# Swaps in an antibody Fv modelled against a MoaD/ThiS family protein

The target was a MoaD/ThiS family protein from a Solirubrobacterales bacterium.

Target sequence: MEVRIRLGSGIARFAKAPMLRLELPAGATVDDVYERLAAGHPELAPALRSALPVLRGVHVERGRQLAHGDEVALLAPVAGG

Starting Fv, numbered sequentially along each chain: VH: QVQLQQSGAELVKPGASVKLSCKASGYTSDDSFYYWVKQRPGQGLEWIGEIYTYDDETNFNEKFKSKATLTVDKSSSTAYMQLSSLTSEDSAVYYCTRVDWDTYWGQGTLVTVSA VL: DIQMTQSPASLSVSVGETVTITCRASENIGKSLAWYQQKQGKSPQLLVYAASNLADGVPSRFSGSGSGTQYSLKINSLQSEDFGSYYCQHRDEDGETFGGGTKLEIK

Structure prediction before any mutation:
């Protein structure tokens, strides 16, 4: 299944890309997104440690199961905020 | 499909400046990275620098910091590179690229610096 | 800054042969390395990303490998459409660096 990853600006700078596509096995979770990103985009490793996953405007747990065509946003935490 | 159309070939005199354009069309997102690559005749590829359309932040290869200026006009989806104080060493093909979901390359612009 | 040393600079080979092109980084780059193919008169096209992942539509006769400072692109059973120039590329937070290139010519 394909999922789309939108990177918040603080994370996009590490990837030099605002968004990415991932092919994942059926039944994959948000945690699988992090693992696949670390493997395919090693430059993201520092940012991934603190990235917050958002699905349809809501912060989700890394165990959340994904479906084909889902878009996950990865956002940097807001300091002081 | 995203397509990048670069401006036409330039023939310029030493000491002059030139401004190259790179117009994106097709499915474009709100934000992207543009980067520029130089290739002299029969030579390899050199990265010049990049601009992030979110905040116009630029990052340059040190070799090109005083040579190149990068800008973006978001309303026309056009990236620009200005090259200043041209010398014969600046004669090259210049590629633009745009990074959205994929990386897209323009067709290149030939710049010839001749006295 | 990181430097990428690519070898050989040129190679004259026949269709059907196996070719290996190498790229050495001046420091550990953690598999953050891509390979591009450039045919004469065309813009470069991505072949491999993250050292070993083939880009969409790239034939399986291409393979990338390596870690740390040493990386290779291998072309098995070379085809006539594979002639051209090949570049390795590293990208990090400070920018991008291309290797010097390898021109692959028909013998």
């Amino acid at each position: 299944m394909e999922v789309r990853i939108r990177l918040g600006s603080g994370i996009a700078r590490f990837a030099k890309a605002p968004m990415l596509r991932l092919e994942l096995p059926a039944g994959a979770t948000v945690d699988d997104v992090y693992e696949r990103l670390a493997a395919g985009h090693p430059e993201l490793a520092p940012a991934l440690r603190s990235a917050l996953p958002v699905l349809r405007g809501v912060h989700v747990e890394r165990g959340r199961q994904l479906a084909h065509g889902d878009e996950v946003a990865l956002l940097a935490p807001v300091a002081g905020g | 499909q995203v397509q990048l159309q670069q401006s036409g070939a330039e023939l310029v005199k030493p000491g002059a400046s030139v401004k190259l354009s790179c117009k994106a069309s097709g499915y474009t997102s709100d934000d992207s990275f543009y980067y520029w690559v130089k290739q002299r005749p029969g030579q390899g590829l050199e990265w010049i620098g990049e601009i992030y359309t979110y905040d116009d932040e630029t990052n340059f290869n040190e070799k090109f910091k005083s040579k190149a200026t990068l800008t973006v006009d978001k309303s026309s989806s056009t990236a620009y590179m200005q090259l200043s104080s041209l010398t014969s060493e600046d004669s090259a093909v210049y590629y633009c690229t745009r990074v959205d979901w994929d990386t897209y390359w323009g067709q290149g612009t030939l710049v010839t610096v001749s006295a | 800054d990181i430097q990428m040393t690519q070898s050989p600079a040129s190679l004259s080979v026949s269709v059907g042969e196996t070719v290996t092109i190498t790229c050495r980084a001046s420091e550990n780059i953690g598999k953050s390395l891509a390979w591009y193919q450039q045919k004469q008169g065309k813009s470069p096209q991505l072949l491999v990303y993250a050292a070993s992942n083939l880009a969409d539509g790239v034939p399986s006769r291409f393979s990338g490998s390596g870690s740390g400072t040493q990386y290779s692109l291998k072309i098995n059973s070379l085809q006539s459409e594979d002639f051209g120039s090949y570049y390795c590329q590293h990208r990090d937070e400070d920018g991008e660096t291309f290797g010097g290139g390898t021109k692959l010519e028909i013998k």

All structures and binding outcomes described here are computed predictions, with no affinity measurements behind them.

## Heavy-chain loops and light CDR-L2

The first variant combined heavy D31R, F33Y and V99Y. Heavy D31 had grazed target P18 and M19, F33 had rested against target A12, K16, A17 and P18, and V99 had met target A17. The combination was predicted to be strongly deleterious. No reliable binding pose emerged, leaving it unclear whether the added bulk or the reversed charge mattered more.

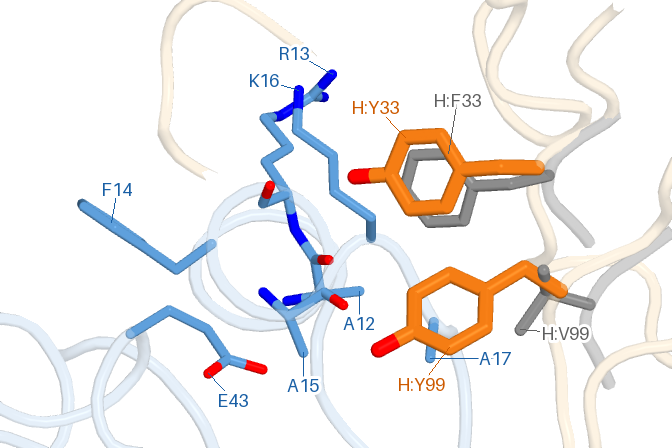
Heavy V99Y and F33Y overlaid on the parent's pose near target A12, K16 and A17, with old side chains gray, new ones orange and target residues blue. Throughout, dashed lines are the polar contacts of just the one model drawn; the text goes by what most predictions agree on, which may be fewer bonds.

Heavy F33Y was next paired with heavy S32E and Y54W. Besides the F33 contacts, these positions had supplied a faint touch from S32 to target P18 and packing of Y54 against target S9. The modelled interaction got much weaker. The Fv could not be placed with confidence, and no single swap could be blamed.

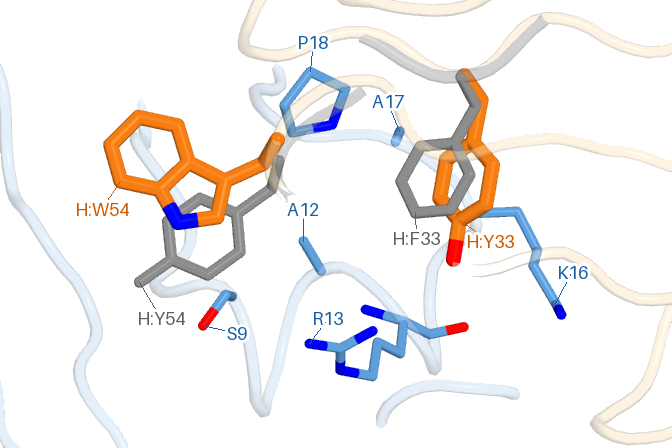
Heavy F33Y and Y54W on the parent's pose, near target S9, A12, R13 and K16.

Light N53W enlarged a CDR-L2 residue that had only brushed target G40. This swap was predicted to be beneficial, and the variant became the parent. The tryptophan lay against target R36 and A39, probably because its broad ring could cover helix surface that the short asparagine left exposed.

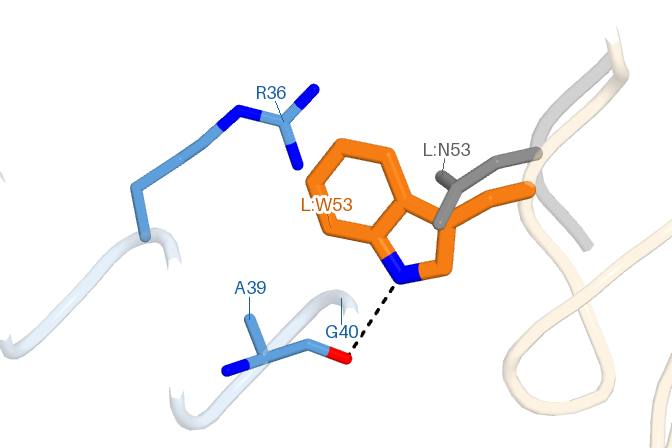
Light N53W beside target R36, A39 and G40.

Heavy S32N and Y52L altered the marginal contact with target P18 and a ring that lay across target S9, A12 and R13. Together they made the modelled interaction far weaker, and the pose was uncertain. Leucine may have been a poor substitute for a flat ring on this helix, although S32N could also have contributed.

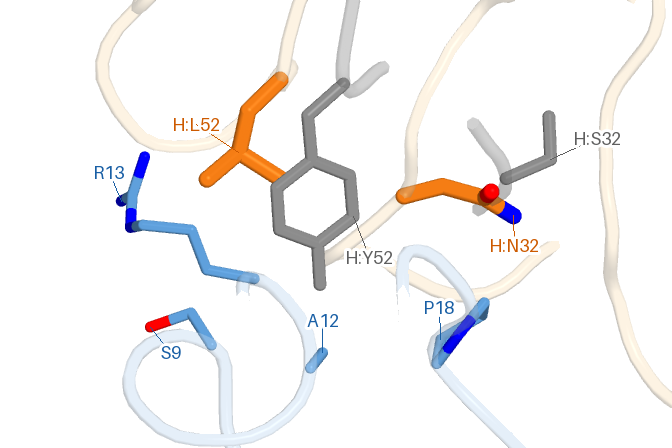
Heavy Y52L and S32N with target S9, A12, R13 and P18.

Another variant joined heavy F33Y, at the ring contacting target A12 and K16 through P18, with heavy D102E, at the salt bridge to target R21. The pair was predicted to be deleterious. E102 kept the bridge, but Y33 retained only target K16. Heavy Y52 also lost target A12, and light W53 lost target A39. The added hydroxyl plausibly fitted poorly among the nonpolar alanines and proline, though it was not tested alone.

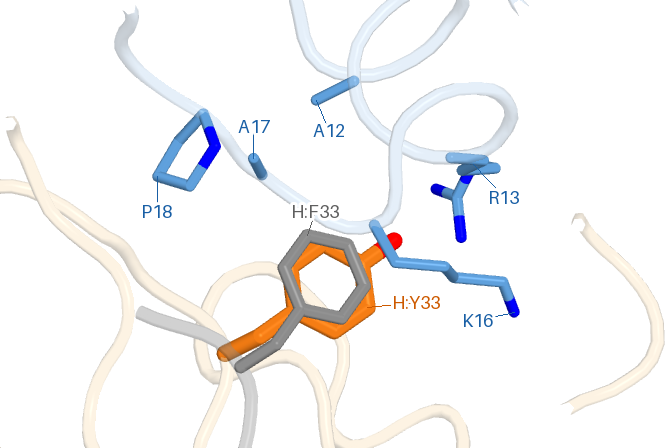
Heavy F33Y with target A12, R13, K16, A17 and P18.

## The CDR3 loops and heavy F33

Heavy D100F, heavy W101I and light E93Y were introduced together. Heavy D100 had just reached target P18 and M19, while W101 had covered target R4 through R6 and M19 through R21. Light E93 had made a backbone hydrogen bond with target K16. The modelled interaction got stronger, and all three swaps passed into the parent.

Heavy F100 packed against target P18 and M19 and formed a backbone-to-backbone hydrogen bond with M19. Heavy I101 held target R4 and M19 through R21. Light Y93 kept the hydrogen bond and added target R13 and F14, while heavy F33 also gained R13. Replacing two acids with rings likely buried more nonpolar surface, but the individual contributions were not separated.

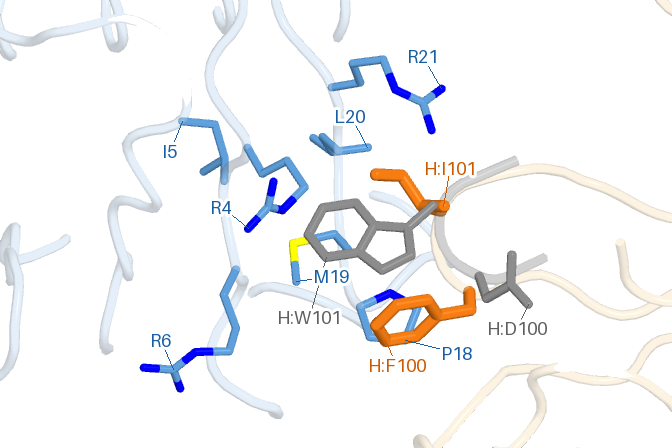
Heavy W101I and D100F against target R4 through R6 and P18 through R21.

Heavy F33I alone replaced the ring that now touched target A12, R13, K16, A17 and P18. It was predicted to be highly deleterious, and no dependable pose remained. Hydrophobicity by itself was apparently insufficient here, perhaps because a branched side chain could not span the same surface as phenylalanine.

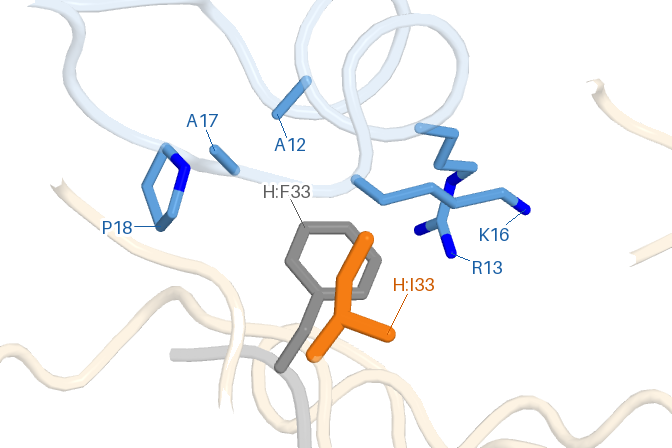
Heavy F33I on the parent's pose, among target A12, R13, K16, A17 and P18.

## Around target R13 and K16, and neighbouring patches

Heavy Y54R and D55W were combined with light D92P. Heavy Y54 had packed against target S9, D55 had paired with target R13, and light D92 had skimmed target K16. The modelled interaction got substantially weaker. Heavy R54 found no lasting partner, and W55 met target S9 instead of R13. A backbone hydrogen bond from light P92 to target K16 and packing of heavy D31 against target P18 did not compensate. Losing an acid and adding a positive charge near R13 was a likely cost.

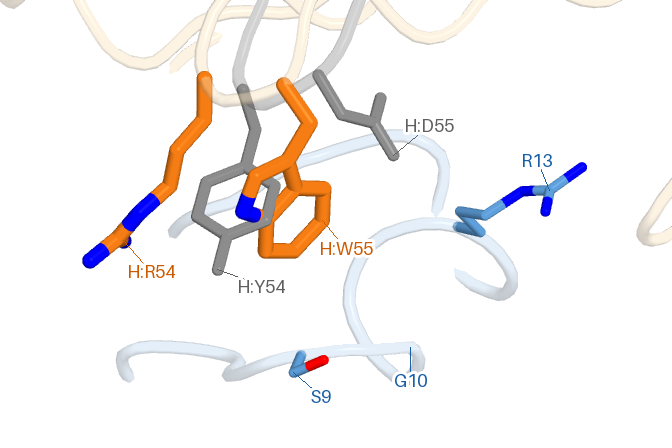
Heavy D55W and Y54R near target S9, G10 and R13.

The next swaps were heavy E50Q, light W53Y and light Y93E. Heavy E50 had formed a salt bridge with target K16. Light W53 had covered target R36, A39 and G40, and light Y93 had engaged target R13, F14 and K16. This set was predicted to be severely deleterious, and it yielded no trustworthy pose. A charge pair and aromatic surface had been removed at once, and either could have mattered.

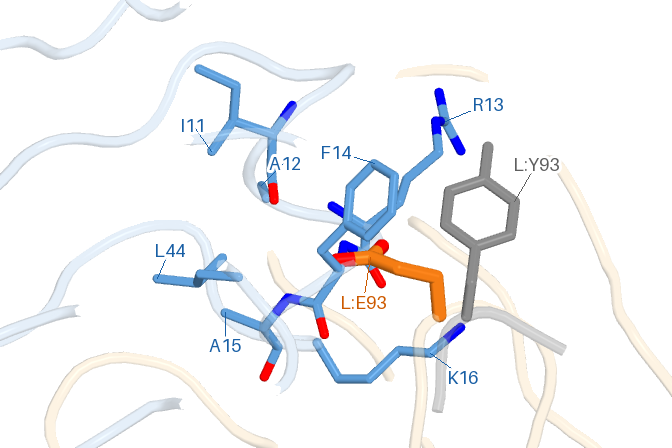
Light Y93E on the parent's pose, near target R13, F14 and K16.

Heavy E50H and E57V replaced the acids paired with target K16 and R13, respectively. A much weaker modelled interaction resulted, with no well-defined placement of the Fv. Neither new residue carried a negative charge, so the two basic target side chains had probably lost useful partners.

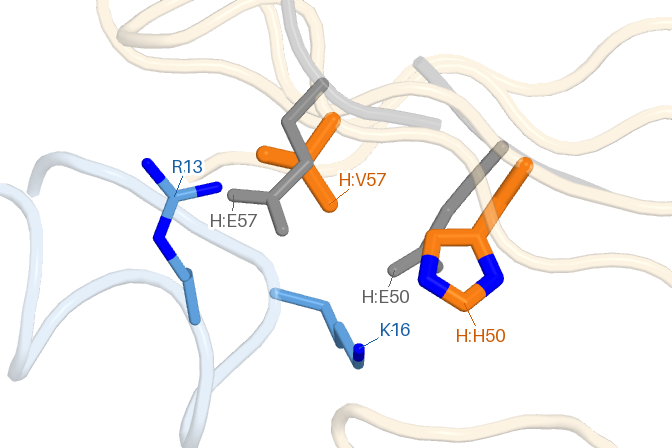
Heavy E50H and E57V on the parent's pose, with target R13 and K16.

Heavy F100V and light W53D changed the rings lying on target P18 and M19 and on target R36, A39 and G40, respectively. The prediction was strongly deleterious. Heavy V100 kept the P18 contact and the backbone bond to M19 but no longer packed against M19. Light D53 formed a salt bridge with R36 in place of the packing, and light A50 lost target P42. The new charge pair seemingly could not repay the lost nonpolar contact.

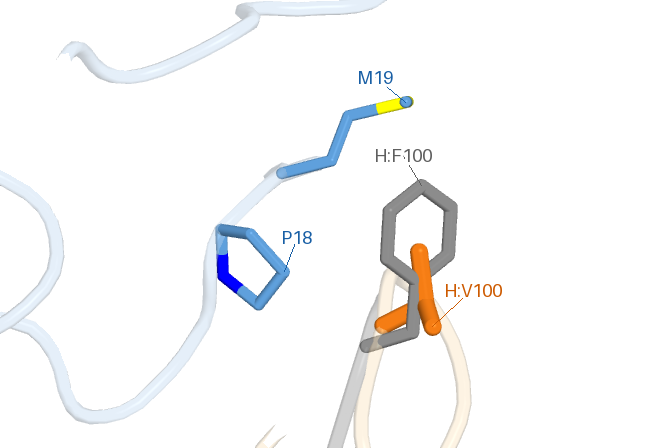
Heavy F100V beside target P18 and M19.

Heavy F33W, E50D and E57R altered the ring beside target A12 through P18 and the salt bridges to target K16 and R13. The modelled interaction got far weaker, and the pose was unresolved. A bulkier ring, an acid with shorter reach and a positive charge facing R13 were all possible causes.

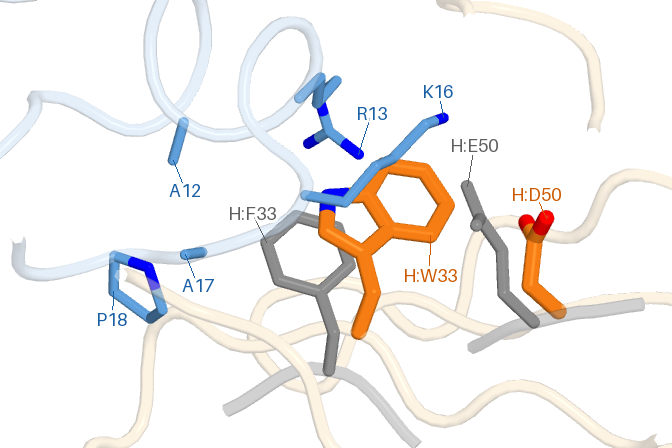
Heavy F33W and E50D on the parent's pose, near target A12, R13, K16, A17 and P18.

## Light framework and heavy-chain loops

Heavy Y35I was paired with the framework swap light Y49H. Heavy Y35 had made no consistent target contact, whereas light Y49 had rested on target G40. The pair was predicted to be beneficial and was carried forward in the parent. Light H49 kept that packing and added a hydrogen bond to the G40 backbone, while heavy I35 lightly touched target K16. Glycine leaves its backbone accessible to a polar ring, which may explain the gain, although neither swap was isolated.

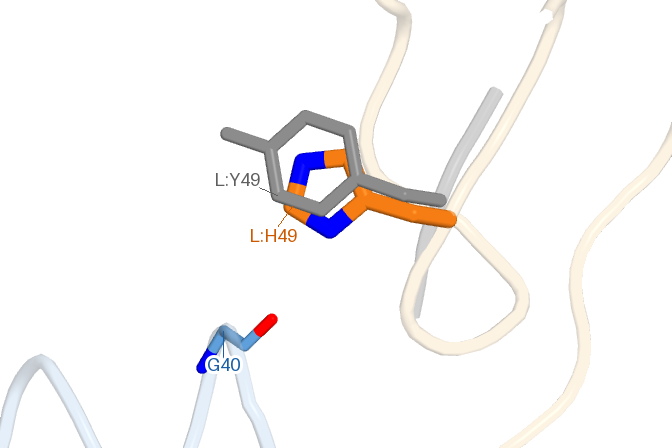
Light Y49H beside target G40.

Heavy V99G removed the side chain that contacted target A17. On its own, this swap was predicted to be very deleterious. The glycine made no stable contact and the pose shifted, with heavy I101 losing target L20 and light H49 losing its packing against target G40. Valine probably both filled a small space and steadied CDR-H3, so its removal affected distant contacts.

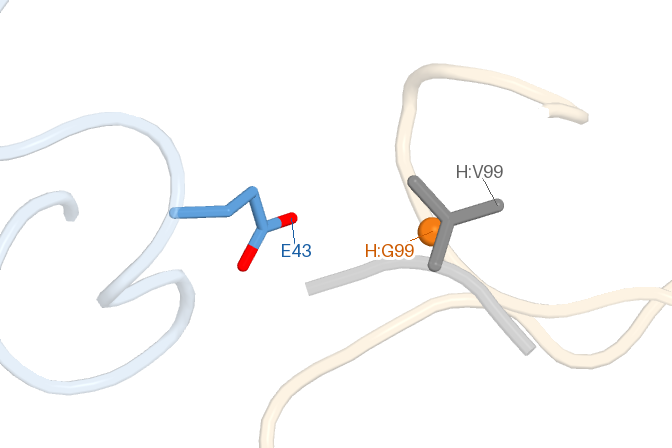
Heavy V99G near target E43, with the parent overlaid on the variant's pose.

Heavy Y54L and D55S replaced the ring against target S9 and the acid paired with target R13. The modelled interaction got much weaker, and no convincing pose was found. As with the earlier swaps at these positions, ring and charge disappeared together, so their roles could not be distinguished.

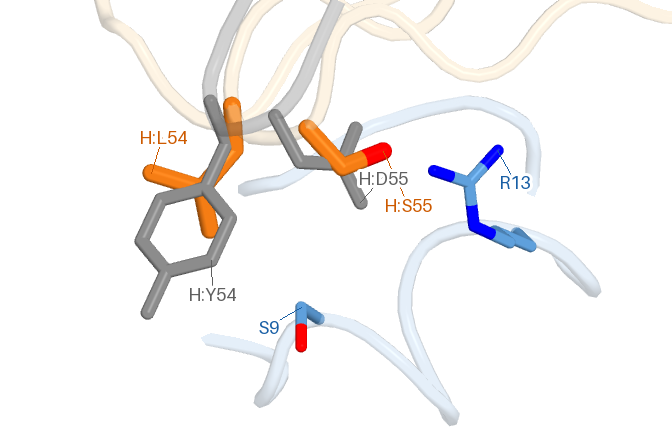
Heavy Y54L and D55S on the parent's pose, with target S9 and R13.

## Target K16 and the light-chain loops

Heavy E50Q, light R91M and light G95D all lay around target K16. Heavy E50 had supplied its salt bridge, light R91 had packed against it, and light G95 had grazed it. The variant was predicted to be markedly deleterious. Heavy Q50 still packed against K16 and hydrogen-bonded to it, but light M91 and D95 made no persistent target contact. Light E96 gained a salt bridge to K16, which apparently did not make up for the original arrangement.

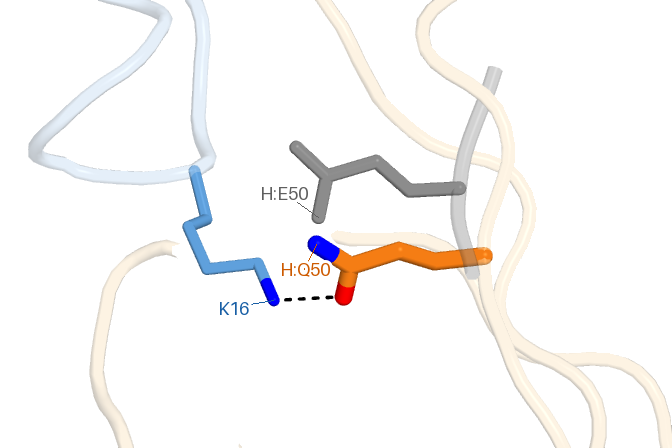
Heavy E50Q beside target K16.

Light W53N and Y93D replaced the rings covering target R36, A39 and G40 and target R13 and F14, respectively. The modelled interaction got far weaker, with no reliable pose. Small polar side chains presumably could not cover these surfaces, in agreement with the earlier predicted benefit of light N53W alone.

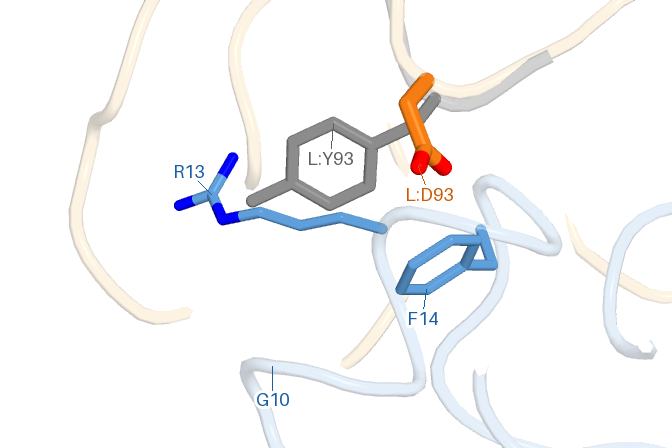
Light Y93D on the parent's pose, near target G10, R13 and F14.

## The resulting interface

The best design overall carried heavy Y35I, D100F and W101I and light Y49H, N53W and E93Y. Its predicted binding was far stronger than that of the starting Fv, and its interface was modelled with confidence.

Final sequence: VH: QVQLQQSGAELVKPGASVKLSCKASGYTSDDSFYIWVKQRPGQGLEWIGEIYTYDDETNFNEKFKSKATLTVDKSSSTAYMQLSSLTSEDSAVYYCTRVFIDTYWGQGTLVTVSA VL: DIQMTQSPASLSVSVGETVTITCRASENIGKSLAWYQQKQGKSPQLLVHAASWLADGVPSRFSGSGSGTQYSLKINSLQSEDFGSYYCQHRDYDGETFGGGTKLEIK

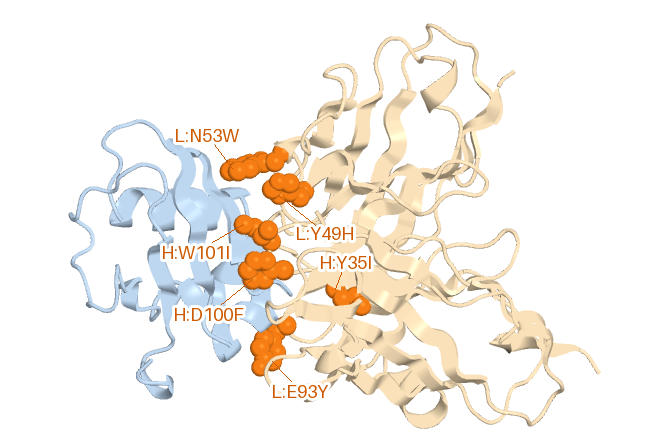
The whole final complex, with the target pale blue, the Fv pale orange and side chains that differ from the start as orange spheres.

The predictions favored a nonpolar core over target A12 and K16 through P18, with phenylalanine at heavy 33 and a compact valine at heavy 99. They also favored aromatic cover around it: light W53 on the R36 to G40 helix, heavy F100 on P18 and M19, light Y93 on R13 and F14, and heavy Y52 and Y54 near S9. Heavy I101 lay along the target strands, and light H49 offered a hydrogen bond to the G40 backbone.

The target's basic residues were best met in the models by acids: heavy E50 for K16, with light R91 packed alongside, heavy D55 for R13, and heavy D102 for R21. Only the preferences at heavy 33, heavy 99 and light 53 rested on single swaps, and the rest were inferred from combinations and contacts. The predictions argued against reshaping heavy F33, replacing heavy V99 with glycine, removing the acids facing target R13 and K16, or trading the contacting rings for small or charged side chains, even where a new salt bridge formed.